Interviewer: The target is an SH3 domain-containing protein from Rhodobacterales, possibly just one domain of it.

Target sequence: MGVNRAAPIASLLAGLLAGFAHAQALFTAPAHPLPVRDAPGGDVIGALEPGATPVESTGADGAWLRIGFGERDGWVARDALSPTETPMLAGSQAPDGLLCSGTEPFWSLRLEAATTLRSPDGDGPALTLHGVAPAVGMSAFPARVDYGPLVAVLRPLACADGMSDRTQAWTVDVLDGDRLLTGCCRLSP

Starting minibinder: NSSSEQEKLWKELYNLIKAGDTDALLEFLEEVKEKNPEFKEIVKLALIYAKFVGNAEIAEEVLKRFA

Modelled complex:
Amino acid sequence: MGVNRAAPIASLLAGLLAGFAHAQALFTAPAHPLPVRDAPGGDVIGALEPGATPVESTGADGAWLRIGFGERDGWVARDALSPTETPMLAGSQAPDGLLCSGTEPFWSLRLEAATTLRSPDGDGPALTLHGVAPAVGMSAFPARVDYGPLVAVLRPLACADGMSDRTQAWTVDVLDGDRLLTGCCRLSP
Amino acid sequence: NSSSEQEKLWKELYNLIKAGDTDALLEFLEEVKEKNPEFKEIVKLALIYAKFVGNAEIAEEVLKRFA
């Protein structure tokens, strides 16, 4: 008489961990200004404000996490940060509130329930999220973020915009009618 | 625990600067100078923290003593 099926519990935990691969990418800074360095263990170039959140990791080197710091990369002590929960877009594995942008041409788009493609030449129509789905055969990414007349294809790949020294954690392509836009996305300012 | 010791140092530095006790801060920095090979970076942090709390007098005194 097998009353307990332990295999489903183990499978569920493994599936949940894989499904939340990006849940640990966000942090909150401590209750004092946190030094920011120009390299792992390098020279101090500034500090994060006390309690700054979200702090988004774009990479790691030992005890150091790479973050965005203004228009450049910064490095902070990993052990000084507290993990922060990442809000998810429409129950998917895509983060809610990603700010996406490109530089040739200039455009921006925030990936959230209601959005607008913005540019220096004017804003596009109001868009409402229709859904988020992974690529066929994939568990989470690349993800198709569907706004109807506009579709974003989102990847958790490090991205540089060619204009700043700042690394962003996400790469995006945007299908906007007849044109294809490309850029980077981030959660932290 | 090098990172834990660094965190304690940063927190103590911030607390002294936030309290505005210039004499206590300068004495603390003299002690830190003798024990820390990256003292130049700690002075940079003190100046950043002084600017953060808006205390120009502390920043000036740190520069006078340790610049």

All structures and binding effects discussed here are predicted by computation, not measured. What does E41→L do to the binder?

Designer: Predicted affinity falls sharply. E41, in the binder's third helix, lies against the like-charged target D43 and hydrogen bonds to the backbone of target V44. Leucine removes the charge clash, yet the complex can no longer be modelled with confidence. Glutamate's polar group may be worth more than the repulsion costs.

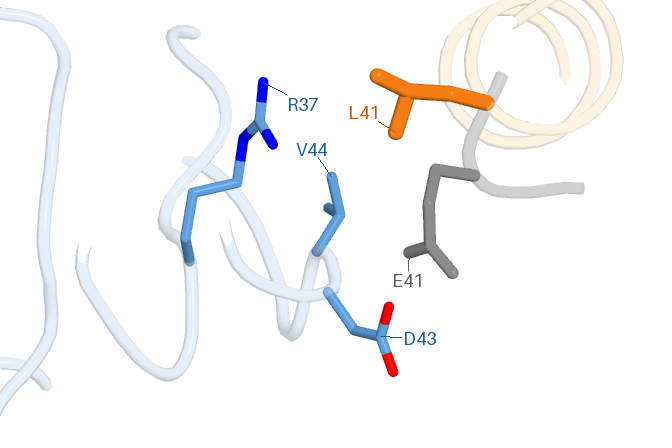
E41→L near target R37, D43 and V44, with the old side chain gray, the new one orange and target residues blue. Dashes in these pictures mark polar contacts in a single prediction; some don't hold up in repeat predictions, and the text doesn't count them.

Interviewer: What about E7→Q/Y49→P?

Designer: That design is predicted to bind far worse, with no reliable placement. Binder E7, in the first helix, hydrogen bonds to target H32, while binder Y49, in the third, rests on target P33 and bonds to its backbone. Proline forfeits those ring contacts and tends to disrupt helices, so it is the likelier culprit.

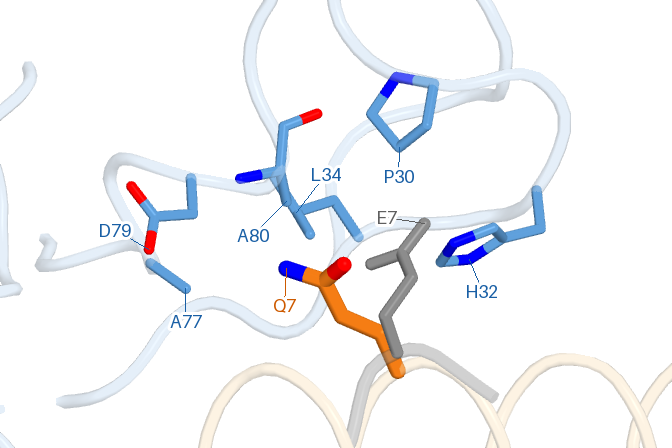
E7→Q laid onto the earlier pose, near target H32, D79 and A80.

Interviewer: And Q6→I/I48→Y?

Designer: It comes out far behind in the prediction. Binder Q6 only grazes target R37, but binder I48 sits against target G46. Glycine lets a neighbour approach closely, and tyrosine may be too bulky for that fit. Without a dependable pose, neither change can be blamed alone.

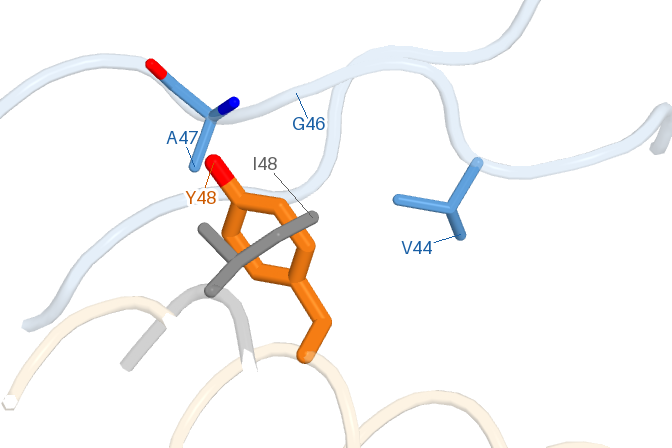
I48→Y beside target V44, G46 and A47.

Interviewer: How does F52→D fare?

Designer: It is expected to reduce affinity greatly. Near the end of the third helix, binder F52 covers target P33, E49 and P50. Aspartate offers the prolines little nonpolar surface and brings a negative charge toward that glutamate, which could explain why no convincing complex emerges.

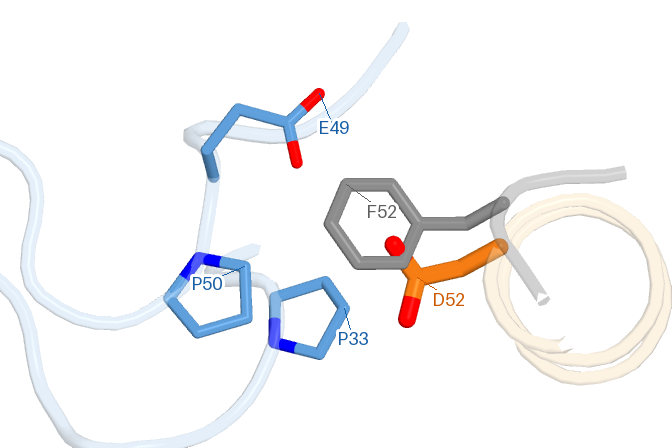
F52→D beside target P33, E49 and P50.

Interviewer: What happens with Y14→H/E41→I?

Designer: Predicted affinity drops steeply, and the binder's position becomes uncertain. Binder Y14 lies against target H32 and P33, and histidine gives them a smaller, more polar ring. Isoleucine at binder position 41 resembles the earlier leucine, so it might account for the loss by itself.

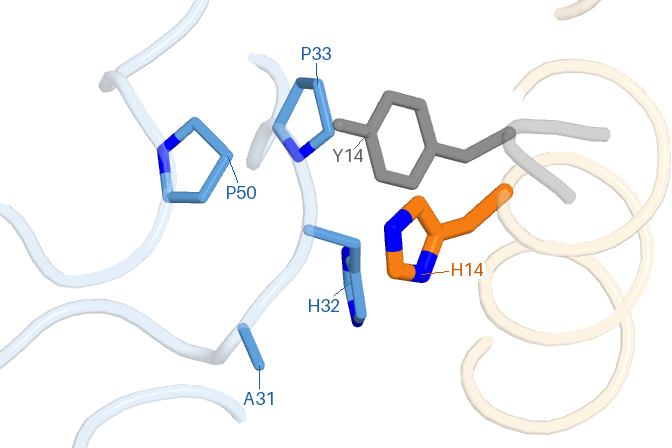
Y14→H near target A31, H32, P33 and P50.

Interviewer: Suppose we take F52→M.

Designer: This one is predicted to bind better, and it becomes the parent sequence, the one further changes build on. Methionine keeps the contacts with target P33 and E49 but gives up P50. Unlike aspartate it is nonpolar, and its flexible chain may fit here more easily than a rigid ring, although the contacts alone don't explain the gain.

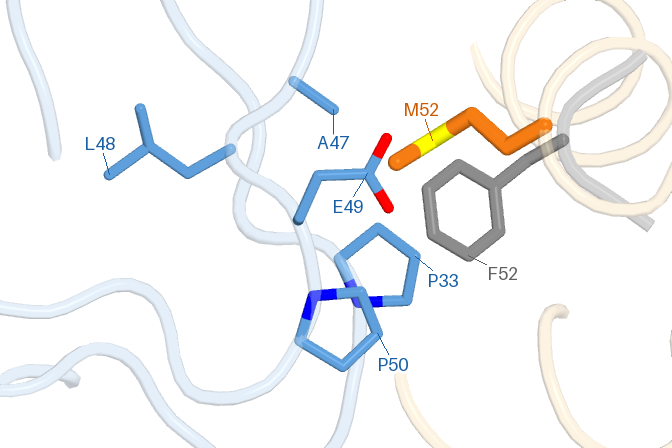
F52→M among target P33, A47, L48, E49 and P50.

Interviewer: On that parent sequence, what does E41→Y/L45→R do?

Designer: The pair is predicted to be very harmful, leaving no trustworthy pose. Binder L45, in the third helix, nestles against target P35 and V44. Arginine puts a charge on that nonpolar patch, while tyrosine displaces the binder's glutamate one turn away. Either could be responsible.

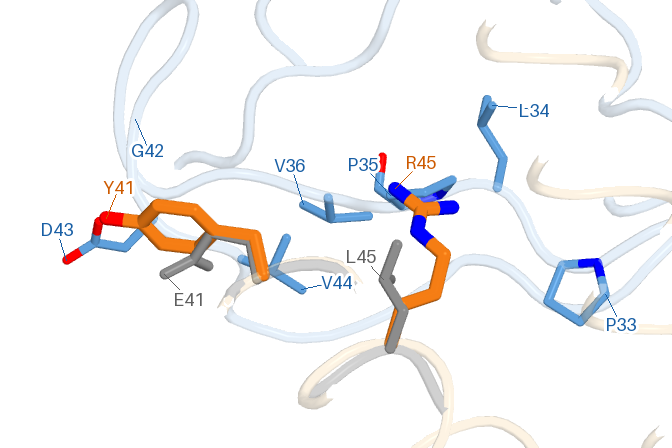
E41→Y/L45→R laid onto the earlier pose, near target P35, D43 and V44.

Interviewer: And L45→M alone?

Designer: It comes out behind in the prediction. Methionine still reaches target P35 and V44, but in the binder's first helix E7 loses its close packing with target H32, and W10 loses target L34. Leucine's branched shape may seat the whole binder better, so being nonpolar doesn't seem to be enough.

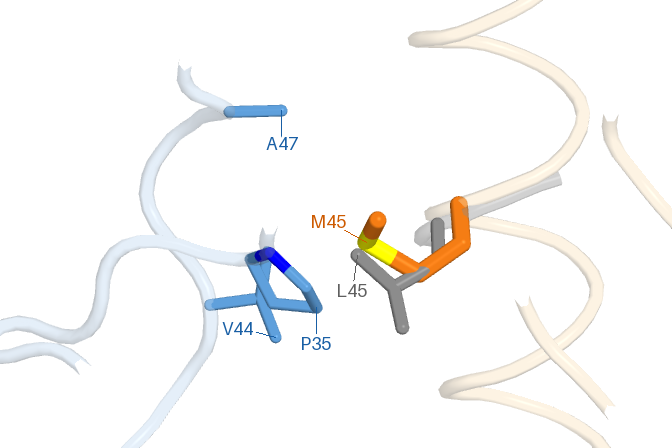
L45→M beside target P35, V44 and A47.

Interviewer: What about E41→G/L45→D?

Designer: Predicted affinity falls a long way, and no clear binding arrangement remains. Glycine removes the side chain at binder position 41 and can loosen a helix. Aspartate sets a short, charged group where leucine met target P35 and V44. Both plausibly contribute.

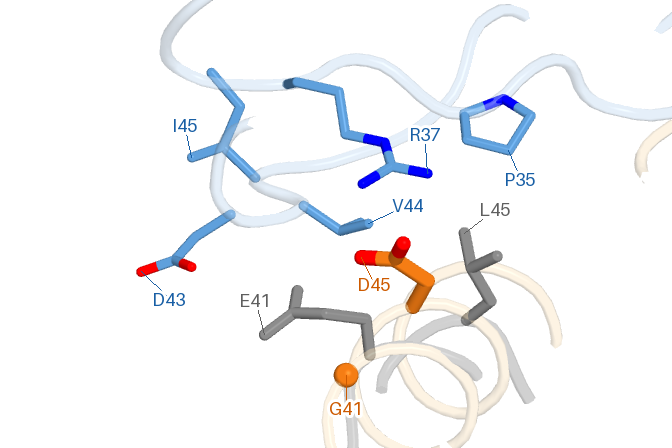
E41→G/L45→D laid onto the earlier pose, near target P35, R37, D43 and V44.

Interviewer: How does E41→T compare with the parent sequence?

Designer: It is predicted to bind worse, though the complex still forms in the model. Threonine only brushes target V44, losing the backbone hydrogen bond and the contact with target D43. The salt bridge from binder E38 to target R37 also disappears. Threonine is polar, so I infer that glutamate's reach or charge matters too.

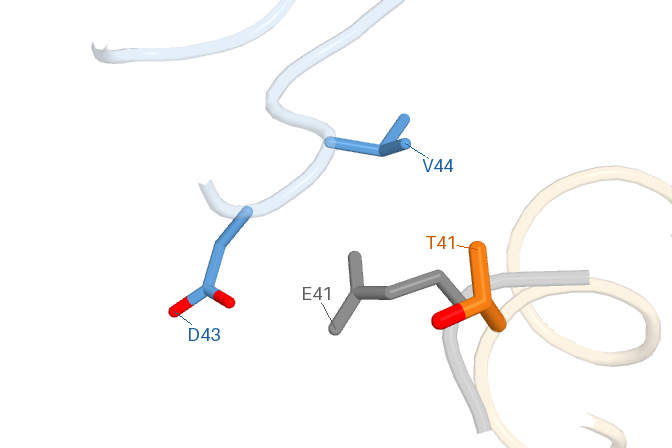
E41→T beside target D43 and V44.

Interviewer: Then consider S3→I/L45→W.

Designer: That is expected to reduce affinity severely, and the binder finds no settled position. Binder S3, early in the first helix, hydrogen bonds to target D79, which isoleucine's side chain cannot do. Tryptophan may also crowd target P35 and V44, where leucine fits. The two effects can't be separated.

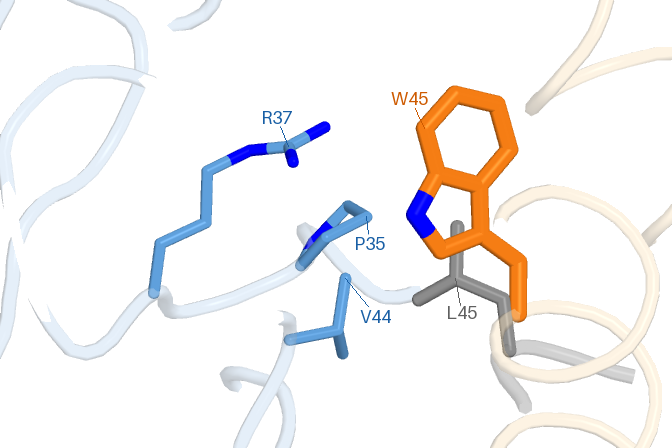
L45→W near target P35, R37 and V44.

Interviewer: What does N1→Q/E7→Q give?

Designer: Predicted affinity rises, and this becomes the parent sequence. Binder position 1 makes no lasting target contact either way. Binder Q7 stays against target A80 but trades target H32 for a hydrogen bond to target D79, which a neutral amide should approach more readily than an acid.

Elsewhere, binder E41 leaves target D43 and takes over from binder E38 in the salt bridge to target R37. Position 7 is the likelier cause, though it isn't isolated. The result also suggests that proline drove the earlier loss with E7→Q/Y49→P.

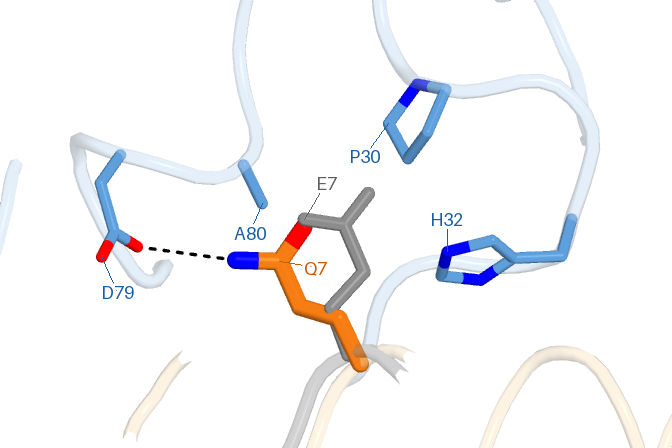
E7→Q near target P30, H32, D79 and A80.

Interviewer: From there, what about W10→Y/K11→A?

Designer: The pair is expected to enhance affinity, so both changes join the parent sequence. In the binder's first helix, Y10 keeps tryptophan's contacts with target H32 and P35, lets go of target L34 and adds a hydrogen bond to target R37. A11 still touches H32, as lysine did, and alanine suits a helix.

Binder Q7 also switches its hydrogen bond from target D79 to H32 and settles against that ring. The smaller side chains may ease the fit around the histidine, but neither earns the credit alone.

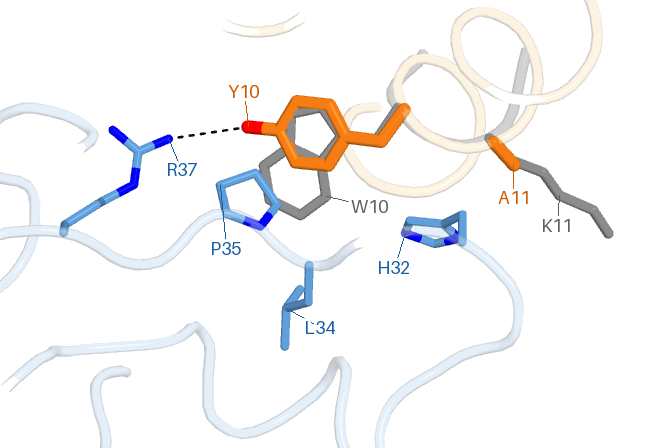
W10→Y/K11→A beside target H32, L34, P35 and R37.

Interviewer: And Q6→A/E38→N?

Designer: Predicted affinity is about the same, and the parent sequence stays. Neither binder position holds a steady target contact before or after. With binder E41 now pairing with target R37, the charge on E38, in the loop before the third helix, appears dispensable.

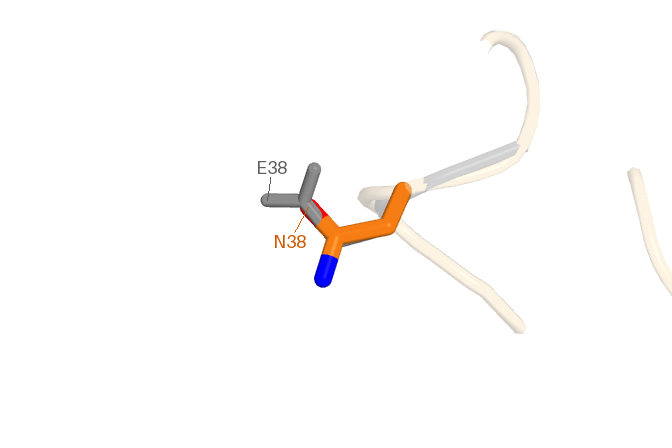
E38→N, with no target residue close enough to draw.

Interviewer: What if it is E34→K/E38→N?

Designer: That is predicted to be harmless, but no help, so it isn't kept. Binder position 34 is in the second helix and, like 38, doesn't engage the target with either side chain. That is probably why even a charge reversal is tolerated.

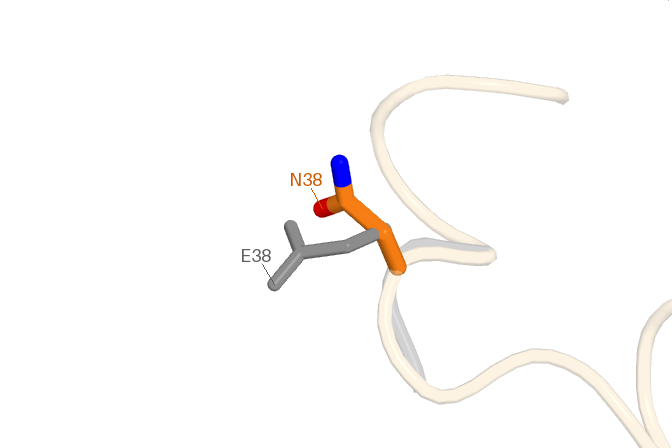
E38→N, with no target residue within drawing range.

Interviewer: How about Y10→H/Y14→W?

Designer: It comes out level in the prediction, leaving the parent sequence as it is. Binder H10 still meets target H32 and P35, and binder W14 covers target H32, P33 and P50 just as tyrosine does. The hydrogen bond to target R37 goes, as do binder Q7's contacts with H32. Either those are not essential or the larger tryptophan compensates.

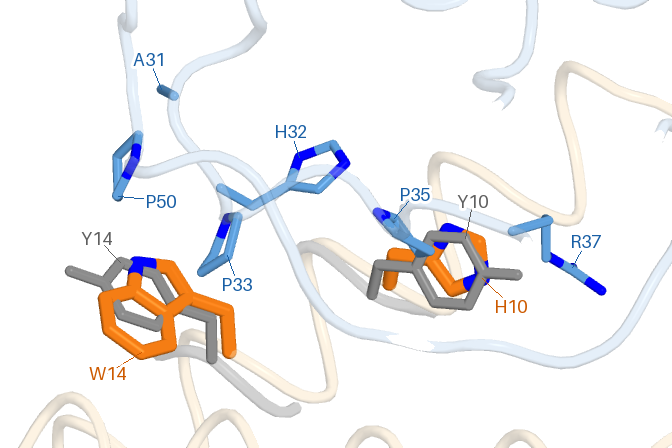
Y10→H/Y14→W near target H32, P33, P35, R37 and P50.

Interviewer: What does E38→N/F39→A do?

Designer: Predicted affinity hardly moves, and the changes aren't carried forward. Binder F39, at the start of the third helix, has no regular contact with the target, and nor does its replacement or position 38. This says little about what losing the ring does to the binder's own stability.

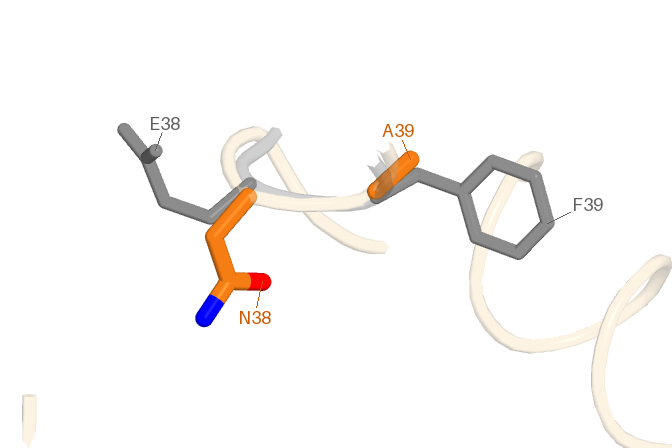
E38→N/F39→A, with no target residue near enough to show.

Interviewer: And Y10→R/A11→G?

Designer: It is predicted to bind much worse, with no credible docked structure. Arginine replaces the binder ring lying on target H32 and P35 and brings a positive charge near target R37. Glycine removes the methyl group touching H32 and may weaken the helix. Either or both could explain the loss.

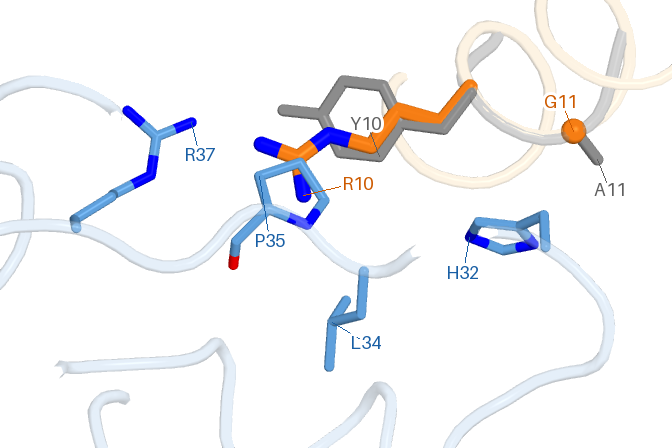
Y10→R/A11→G laid onto the earlier pose, near target H32, L34, P35 and R37.

Interviewer: Which design is best overall?

Designer: The one carrying N1→Q/E7→Q/W10→Y/K11→A/F52→M. It is predicted to bind far better than the starting design, and its interface is modelled with confidence.

Its sequence: QSSSEQQKLYAELYNLIKAGDTDALLEFLEEVKEKNPEFKEIVKLALIYAKMVGNAEIAEEVLKRFA

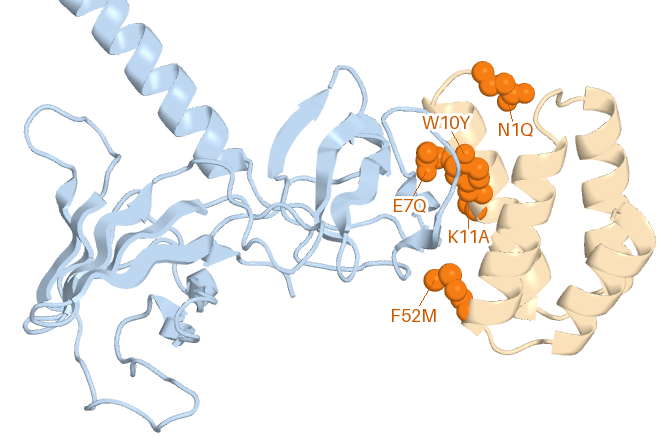
The final complex, with the target pale blue, the binder pale orange and side chains that differ from the start as orange spheres.

Interviewer: So what does this target want from a binder?

Designer: The predictions favor two helices gripping the target's stretch from H32 to R37 and its neighbour from V44 to P50. On the binder's first helix, they favor rings at 10 and 14 over target H32 and the nearby prolines, with room for different ring sizes. Glutamine at 7 and alanine at 11 sit well by H32, and S3 supplies a hydrogen bond to target D79.

On the binder's third helix, they favor glutamate at 41 to pair with target R37, leucine at 45 against target P35 and V44, and flexible, nonpolar methionine at 52 over target P33. The best design also retains I48 against target G46, and K44 and Y49 bonding to the target's backbone, though none of those is tested alone.

They argue against replacing binder E41 or L45, or putting an acid at 52. Less certainly, because the evidence comes from paired changes, they disfavor extra bulk at 48, arginine at 10, and proline or glycine within the contacting helices. Binder positions 6, 34, 38 and 39 tolerate the substitutions made in the best design, with no predicted gain.